# Fitting a nanobody to the strands and helices of an MbtH family protein

A site that combines β-strands with helices poses two chemical problems at once. Exposed backbone needs hydrogen-bond partners at suitable distances and angles, while nonpolar side chains need a matching surface to shield them from water. Our target, an MbtH family protein from Acetobacteraceae, offers such a site, and our binder is a nanobody.

Target sequence: MSHNYATPMTPEKRLARVLSRIPADWSIWVERTPGEGDAMSWRAAVGPQQAGQETQWCTGHDTMVDALEAAWRHARQQ

Starting nanobody: EVQLVESGGRLVRTGGSLRLSCAASGFTSSILQAGWFRQAPGKEREVVAAIIPDFSYTWHADFVKGRFTISRDNAKNTVYLQMNSLKPEDTAVYYCAASRHVNLGFNIKMDYWGQGTQVTVSS

Here is the predicted structure of the unmutated complex.
């Protein structure tokens, strides 16, 4: 029988954590996008400062924090 | 449409304190982020502090950490900048800005801007 003592992080703590990990001289963008129907969707992008470069968006997320965390994971793999 | 109006800028002595206010009106429910910027004569505009009110998240530039604090009122229609330990180098026009997205880091873009309030710090 497993015991689960973990308490889920609040959205506020998740936001603070991810923002603290992104380098201070990187750009961060998070915004709502129109979803189908009334659904809210979010996209985010993070990365080093970019002159003339395309923004790589992580799209289709249910919340702002989900989008930002996904963008950070993507940027770390680059 | 959102309008932003700053107030509170004035002449103060070195070491003094001042609180700036930014009142927002119009369709303010769309705003995710607000911030304070400043521009001194002959210098580029620079971000001073930012807030994501729904997450109670604040950020301050290194050159003002420990001296300035961004905050908001309970109705979320007014943002403040408390400025302590003022120095002559803080002399600038201070601008309130707001955005429908979170935008931190280099090349910050904001959707709405106030007209600015002058802060002058004398020796």
């Amino acid at each position: 029988m497993s015991h689960n003592y973990a308490t889920p992080m609040t959205p506020e703590k998740r936001l603070a954590r991810v923002l603290s990990r992104i380098p201070a001289d990187w750009s961060i963008w998070v915004e709502r996008t129109p979803g189908e129907g009334d659904a809210m969707s979010w996209r985010a992008a993070v990365g080093p400062q970019q002159a003339g470069q395309e923004t790589q968006w992580c799209t289709g997320h249910d919340t702002m924090v989900d989008a930002l965390e996904a963008a950070w994971r993507h940027a770390r793999q680059q | 449409e959102v309008q932003l109006v700053e107030s509170g800028g004035r002449l103060v002595r070195t070491g003094g304190s001042l609180r700036l206010s930014c009142a927002a009106s119009g369709f303010t429910s769309s705003i995710l982020q607000a911030g304070w910027f400043r521009q001194a004569p002959g210098k580029e505009r620079e971000v001073v502090a930012a807030i994501i009110p729904d997450f109670s998240y604040t950020w301050h530039a290194d050159f003002v950490k420990g001296r300035f604090t961004i905050s908001r009122d309970n109705a979320k229609n007014t943002v403040y900048l408390q400025m302590n330990s003022l120095k002559p180098e803080d002399t600038a026009v201070y601008y309130c800005a707001a955005s429908r997205h979170v935008n931190l880091g280099f090349n910050i873009k904001m959707d709405y801007w106030g007209q600015g309030t002058q802060v002058t710090v004398s020796s």

Residues are numbered sequentially along each chain, without an antibody numbering scheme. All structures and binding effects here are computed predictions, and experiments might show something different.

At the start, the binder's CDR3 loop lies along the target strand containing Ile28, Trp29 and Val30. CDR2 meets the helices, and CDR1 reaches target Arg32 and Trp42. Each step edits the reference, meaning the best design so far.

## Step 1: p.Ile52Tyr, p.Gly105Lys and p.Phe106Ser

Together, p.Ile52Tyr, p.Gly105Lys and p.Phe106Ser are expected to weaken binding greatly. In the reference, binder Ile52 grazes the target's helices, Gly105 skirts a target loop, and Phe106 rests on target Gln49 while its backbone hydrogen-bonds to Ser27. The variant has no reliable pose, and no single edit can be blamed.

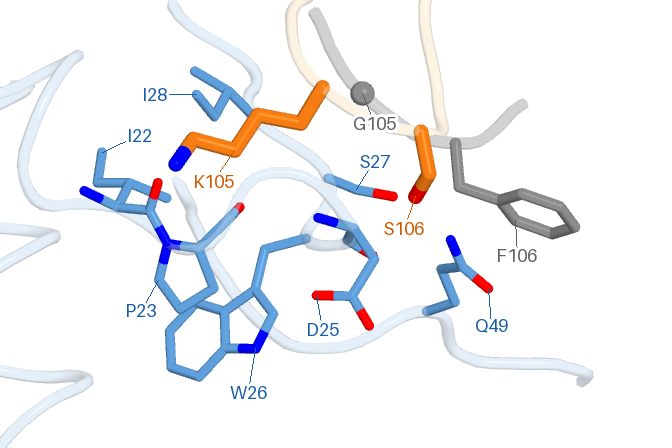
The p.Phe106Ser and p.Gly105Lys edits, laid onto the earlier pose near target Trp26, Ser27 and Gln49, with old side chains gray, new ones orange and target residues blue. These views use one predicted model apiece and draw its polar contacts as dashes; some don't hold up in repeat predictions, and the text doesn't count them.

## Step 2: p.Leu32Phe

Introduced into the binder, p.Leu32Phe gives a predicted affinity that is severely compromised. This CDR1 leucine sits against target Arg32 and Trp42. A rigid ring may fit poorly there, though the variant cannot be placed confidently enough to tell.

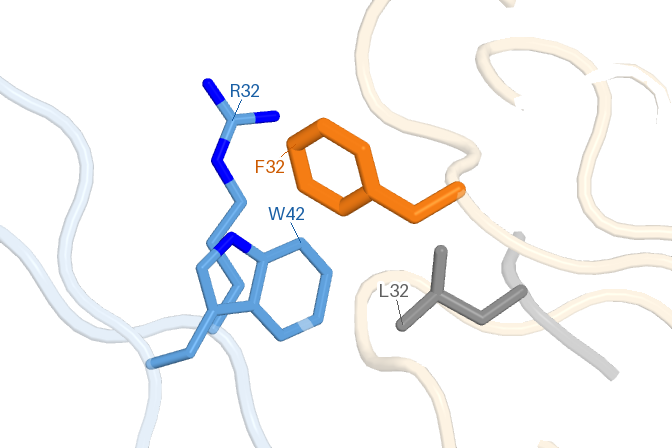
The p.Leu32Phe edit beside target Arg32 and Trp42.

## Step 3: p.Val102Tyr

In the model, p.Val102Tyr appears to impair binding sharply. Binder Val102 pairs its backbone with target Val30 and nestles against Val30 and Met64. No dependable pose emerges with tyrosine, whose bulk plausibly keeps the backbones apart.

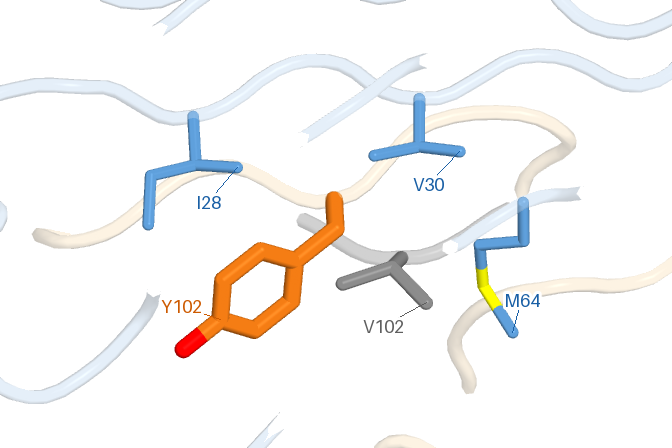
The p.Val102Tyr edit with target Ile28, Val30 and Met64.

## Step 4: p.Asn103Lys

The p.Asn103Lys edit is expected to weaken binding. The binder's asparagine lies against target Trp29. A long, charged lysine may suit that spot less than a compact, neutral amide, but its placement is uncertain.

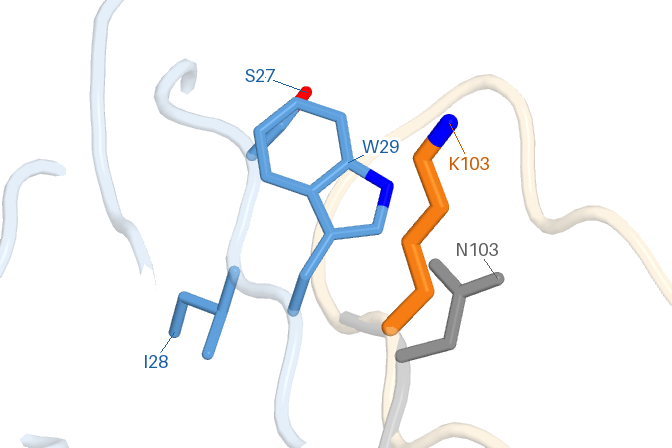
The p.Asn103Lys edit beside target Ser27, Ile28 and Trp29.

## Step 5: p.Ile52Phe and p.Asn103Trp

Introduced together, p.Ile52Phe and p.Asn103Trp give a much lower predicted affinity. Binder Ile52 sits near target Leu15, Leu19 and Met64, and binder Asn103 covers target Trp29. Two larger rings could crowd these surfaces, although no trustworthy pose confirms it.

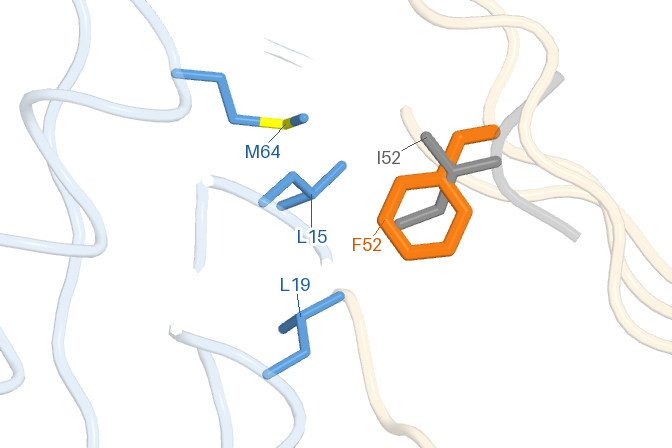
The p.Ile52Phe edit near target Leu15, Leu19 and Met64.

## Step 6: p.Phe55Ile, p.Arg100Tyr and p.Phe106Val

The combination of p.Phe55Ile, p.Arg100Tyr and p.Phe106Val appears to impair modelled binding. Binder Phe55 spans target Pro11, Glu12, Leu15, Met64 and Val65, whereas binder Arg100 has no lasting contact. Isoleucine might fit that helical patch less well, but the pose is unresolved and the edits cannot be separated. The starting design remains the reference.

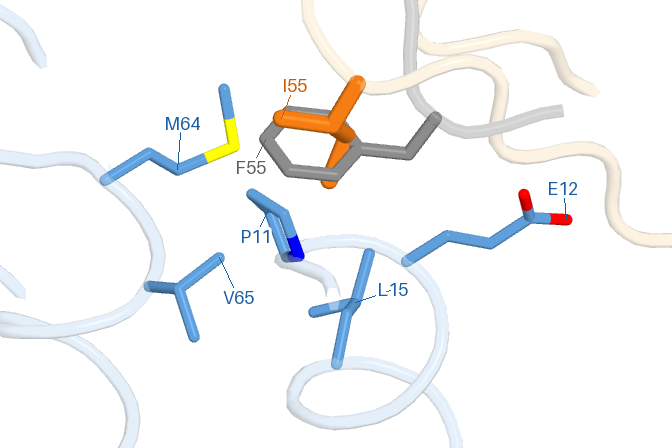
The p.Phe55Ile edit with target Pro11, Glu12, Leu15, Met64 and Val65.

## Step 7: p.Phe106Pro

The p.Phe106Pro edit is expected to improve binding. This CDR3 position gives up its contact with target Gln49 and its backbone hydrogen bond to Ser27, settling against target Asp25 instead. Proline restricts backbone rotation, so it may hold the loop in a shape that suits the target. This variant becomes the reference.

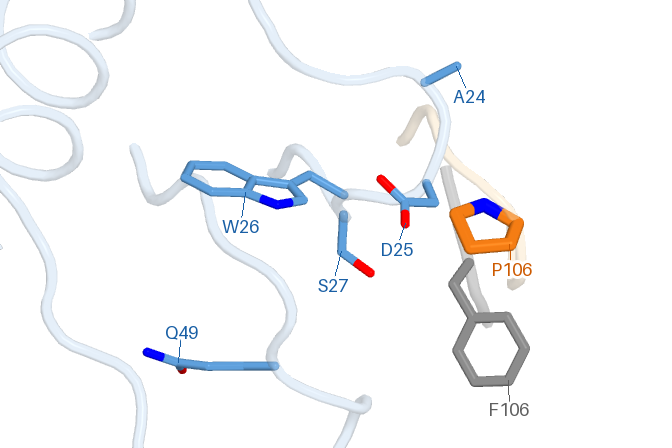
The p.Phe106Pro edit near target Asp25, Ser27 and Gln49.

## Step 8: p.Val102Arg

Placed in the new reference, p.Val102Arg gives a far poorer computed affinity. Valine's neighbours, target Val30 and Met64, are nonpolar, and the arginine variant finds no convincing pose. Charge may contribute, but neutral tyrosine also fares badly, suggesting that size is the shared problem.

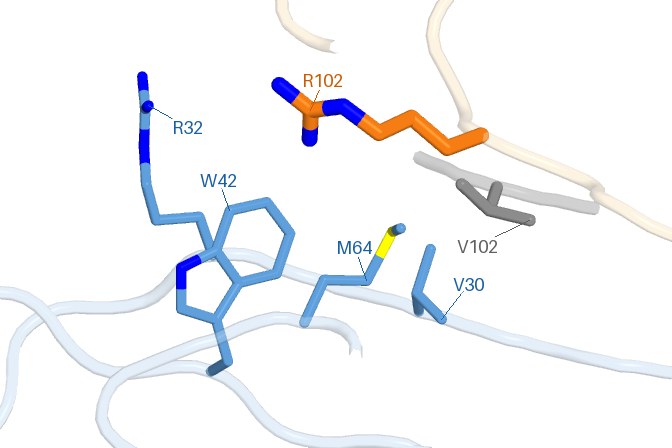
The p.Val102Arg edit among target Val30, Arg32, Trp42 and Met64.

## Step 9: p.Ser30Tyr and p.Leu104Val

Pairing p.Ser30Tyr with p.Leu104Val appears to impair predicted binding. Binder Tyr30 leans on target Arg32, which serine only brushes, but binder Leu32 loses its own contact there. Binder Leu104 normally presses against target Leu19 and Ile28 and shares a backbone hydrogen bond with Ile28. The shorter valine keeps only glancing contacts, a likely cost that this pair does not isolate.

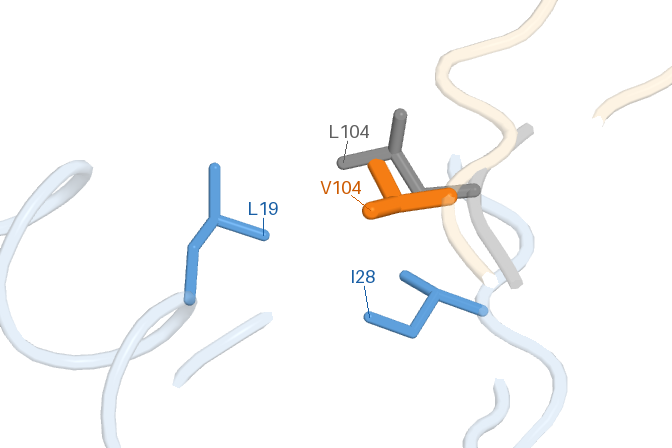
The p.Leu104Val edit beside target Leu19 and Ile28.

## Step 10: p.Arg100Thr and p.His101Arg

Together, p.Arg100Thr and p.His101Arg are expected to improve binding. Binder Arg101 keeps histidine's contacts with target Trp29 and Glu31 and adds a salt bridge to the negatively charged Glu31. Binder Thr100 lightly touches target Arg32, and removing a positive charge nearby may also help. Either edit could be responsible, and both carry forward.

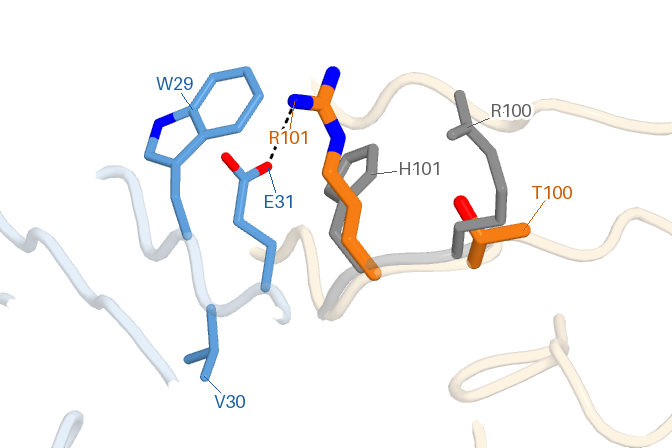
The p.His101Arg and p.Arg100Thr edits with target Trp29, Val30 and Glu31.

## Step 11: p.Asn107Pro

Introduced into the binder, p.Asn107Pro gives a reduced predicted affinity. Proline sits more firmly against target Gln49 than asparagine does, and binder Pro106 gains a backbone hydrogen bond to target Ser27. These added contacts do not explain the decline.

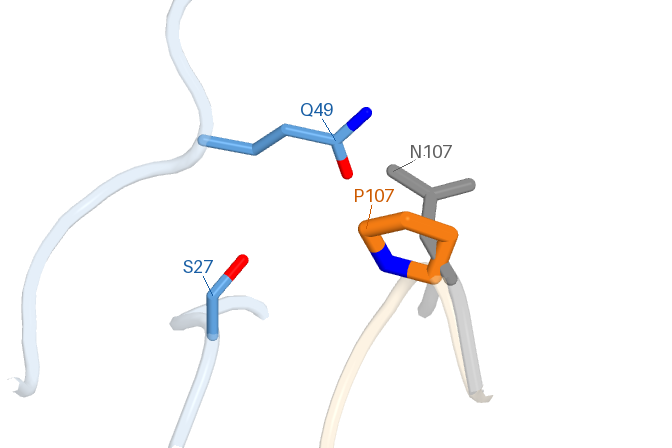
The p.Asn107Pro edit near target Ser27 and Gln49.

## Step 12: p.Leu32Ile, p.Val102Ile and p.Asn103Ile

In the model, p.Leu32Ile, p.Val102Ile and p.Asn103Ile appear to impair binding severely. Binder Ile32 keeps target Trp42 but loses Arg32, while the other two positions retain their partners. So little change in contacts leaves the size of the drop unexplained, and even conservative-looking edits deserve caution.

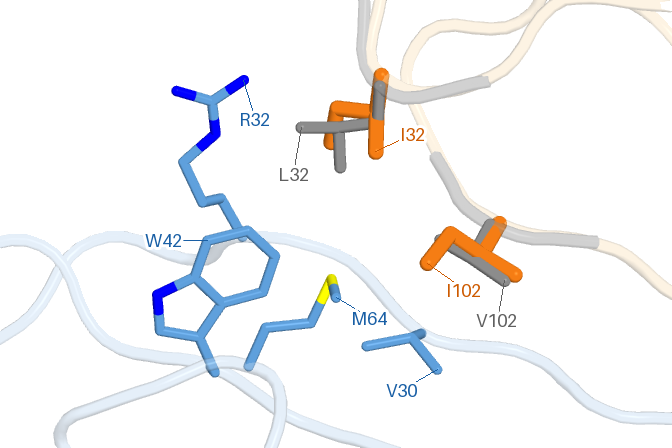
The p.Val102Ile and p.Leu32Ile edits among target Val30, Arg32, Trp42 and Met64.

## Step 13: p.Gly105Gln

The p.Gly105Gln edit is expected to weaken binding greatly. Glycine only skims target Ala24, Trp26 and Ser27. Glutamine makes fuller contact with Ser27, but binder Leu104 loses its backbone hydrogen bond to target Ile28. Glycine's small size or backbone freedom probably lets its neighbour pair with the strand.

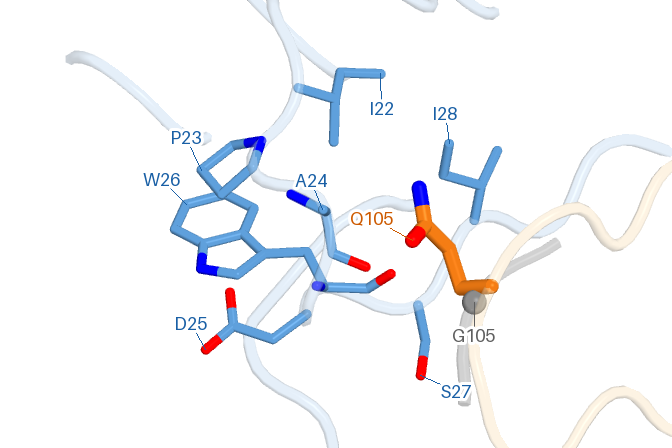
The p.Gly105Gln edit beside target Ala24, Trp26, Ser27 and Ile28.

## Step 14: p.Pro106Ala

With p.Pro106Ala, the binder's computed affinity is heavily compromised. Alanine trades proline's contact with target Asp25 for a backbone hydrogen bond to target Trp26. The result supports the idea that proline's ring, through rigidity or packing, is worth more here than that bond.

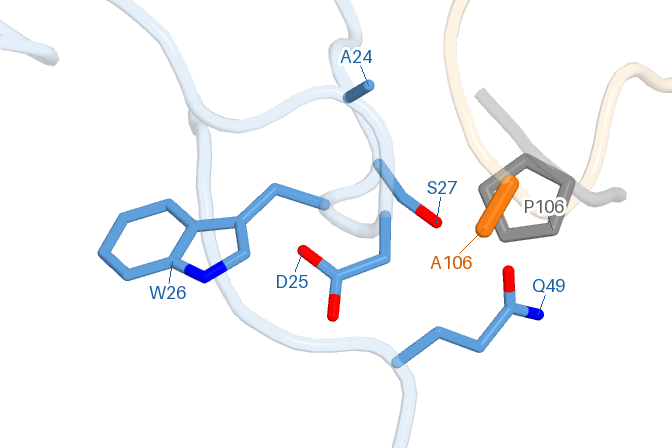
The p.Pro106Ala edit near target Asp25, Trp26 and Ser27.

## Step 15: p.Phe55Tyr and p.Asn107Gln

Together, p.Phe55Tyr and p.Asn107Gln appear to have essentially no effect on predicted binding. Binder Tyr55 covers the same helical patch as phenylalanine, and Gln107 gives up only a faint contact with target Gln49. The added hydroxyl seems tolerated, and the reference stays as it is.

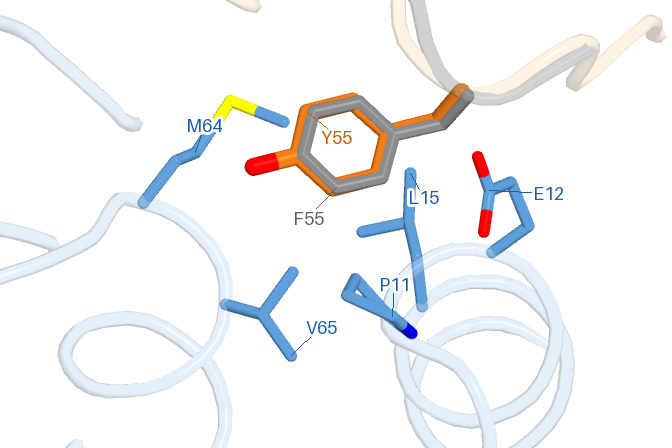
The p.Phe55Tyr edit with target Pro11, Glu12, Leu15, Met64 and Val65.

## Step 16: p.Ser30Met and p.Gly105Met

The pair p.Ser30Met and p.Gly105Met is expected to weaken binding drastically. Both original binder residues touch the target only lightly, and the variant cannot be reliably positioned. Step 13 makes the loss of glycine the likelier cause, without clearing Met30.

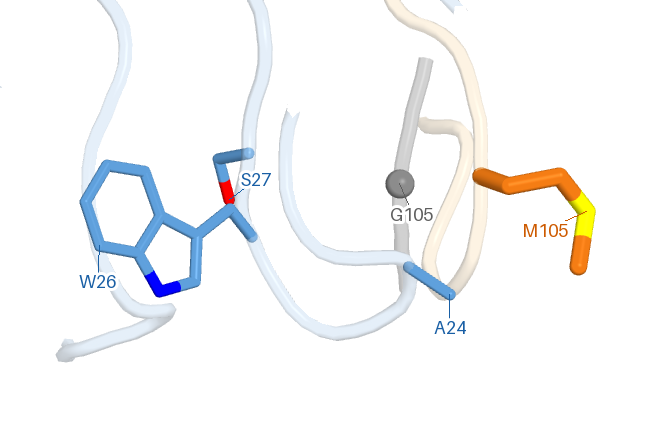
The p.Gly105Met edit near target Ala24, Trp26 and Ser27.

## Step 17: p.Ser30Trp, p.Phe55Met and p.Arg101His

Introduced together, p.Ser30Trp, p.Phe55Met and p.Arg101His give an improved predicted affinity. Binder Trp30 hydrogen-bonds through its backbone to target Arg32. Binder Met55 keeps target Pro11, Glu12 and Leu15 but releases Met64 and Val65, and the restored His101 keeps target Trp29 and Glu31 without the salt bridge.

Elsewhere, binder Leu32 now reaches target Met64, and binder Asn103 hydrogen-bonds to the backbone of target Ile28. The interface may be settling into a closer overall fit, though no single edit can take the credit. All three are kept.

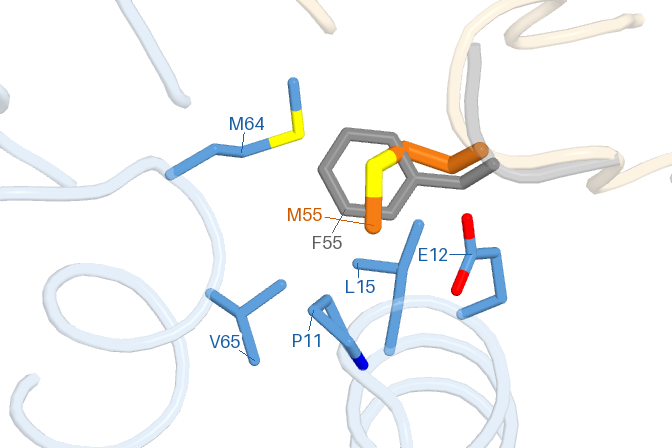
The p.Phe55Met edit with target Pro11, Glu12, Leu15, Met64 and Val65.

## What this target wants from a binder

The step 17 design is the best of the series, and is predicted to bind far better than the start. It carries p.Ser30Trp, p.Phe55Met, p.Arg100Thr and p.Phe106Pro, and its interface is modelled with confidence.

Final nanobody: EVQLVESGGRLVRTGGSLRLSCAASGFTSWILQAGWFRQAPGKEREVVAAIIPDMSYTWHADFVKGRFTISRDNAKNTVYLQMNSLKPEDTAVYYCAASTHVNLGPNIKMDYWGQGTQVTVSS

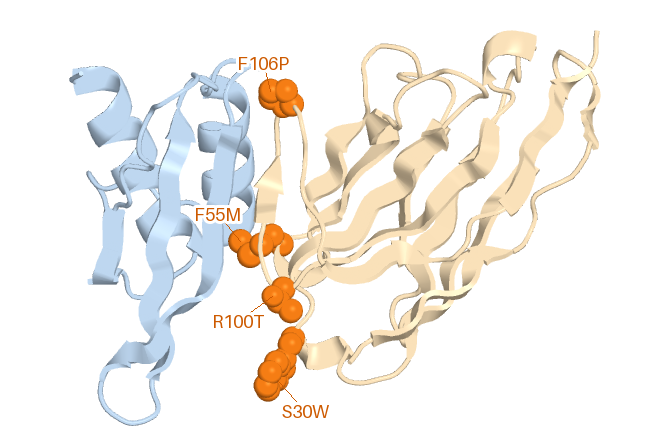
The final complex, with the target pale blue, the binder pale orange and side chains that differ from the start as orange spheres.

The predictions favor a CDR3 that pairs with the target's strand, through the backbones of binder Val102 and Leu104 against target Val30 and Ile28. Along this loop they prefer a compact valine at 102, asparagine at 103, leucine's reach at 104, glycine at 105 and proline at 106. Histidine or arginine at binder position 101 covers target Trp29 and Glu31, with binder Lys109 also resting on that tryptophan.

Around this core, they favor binder Leu32 against target Arg32 and Trp42, while binder Tyr57 and a sizeable, mostly nonpolar residue at 55 (methionine, phenylalanine or tyrosine) cover the helical surface. They argue against extra bulk at binder positions 32, 102 and 105, lysine at 103 and, less certainly, aromatic rings at 52. Above all, they favor keeping the loop's fit to the strand over collecting extra contacts.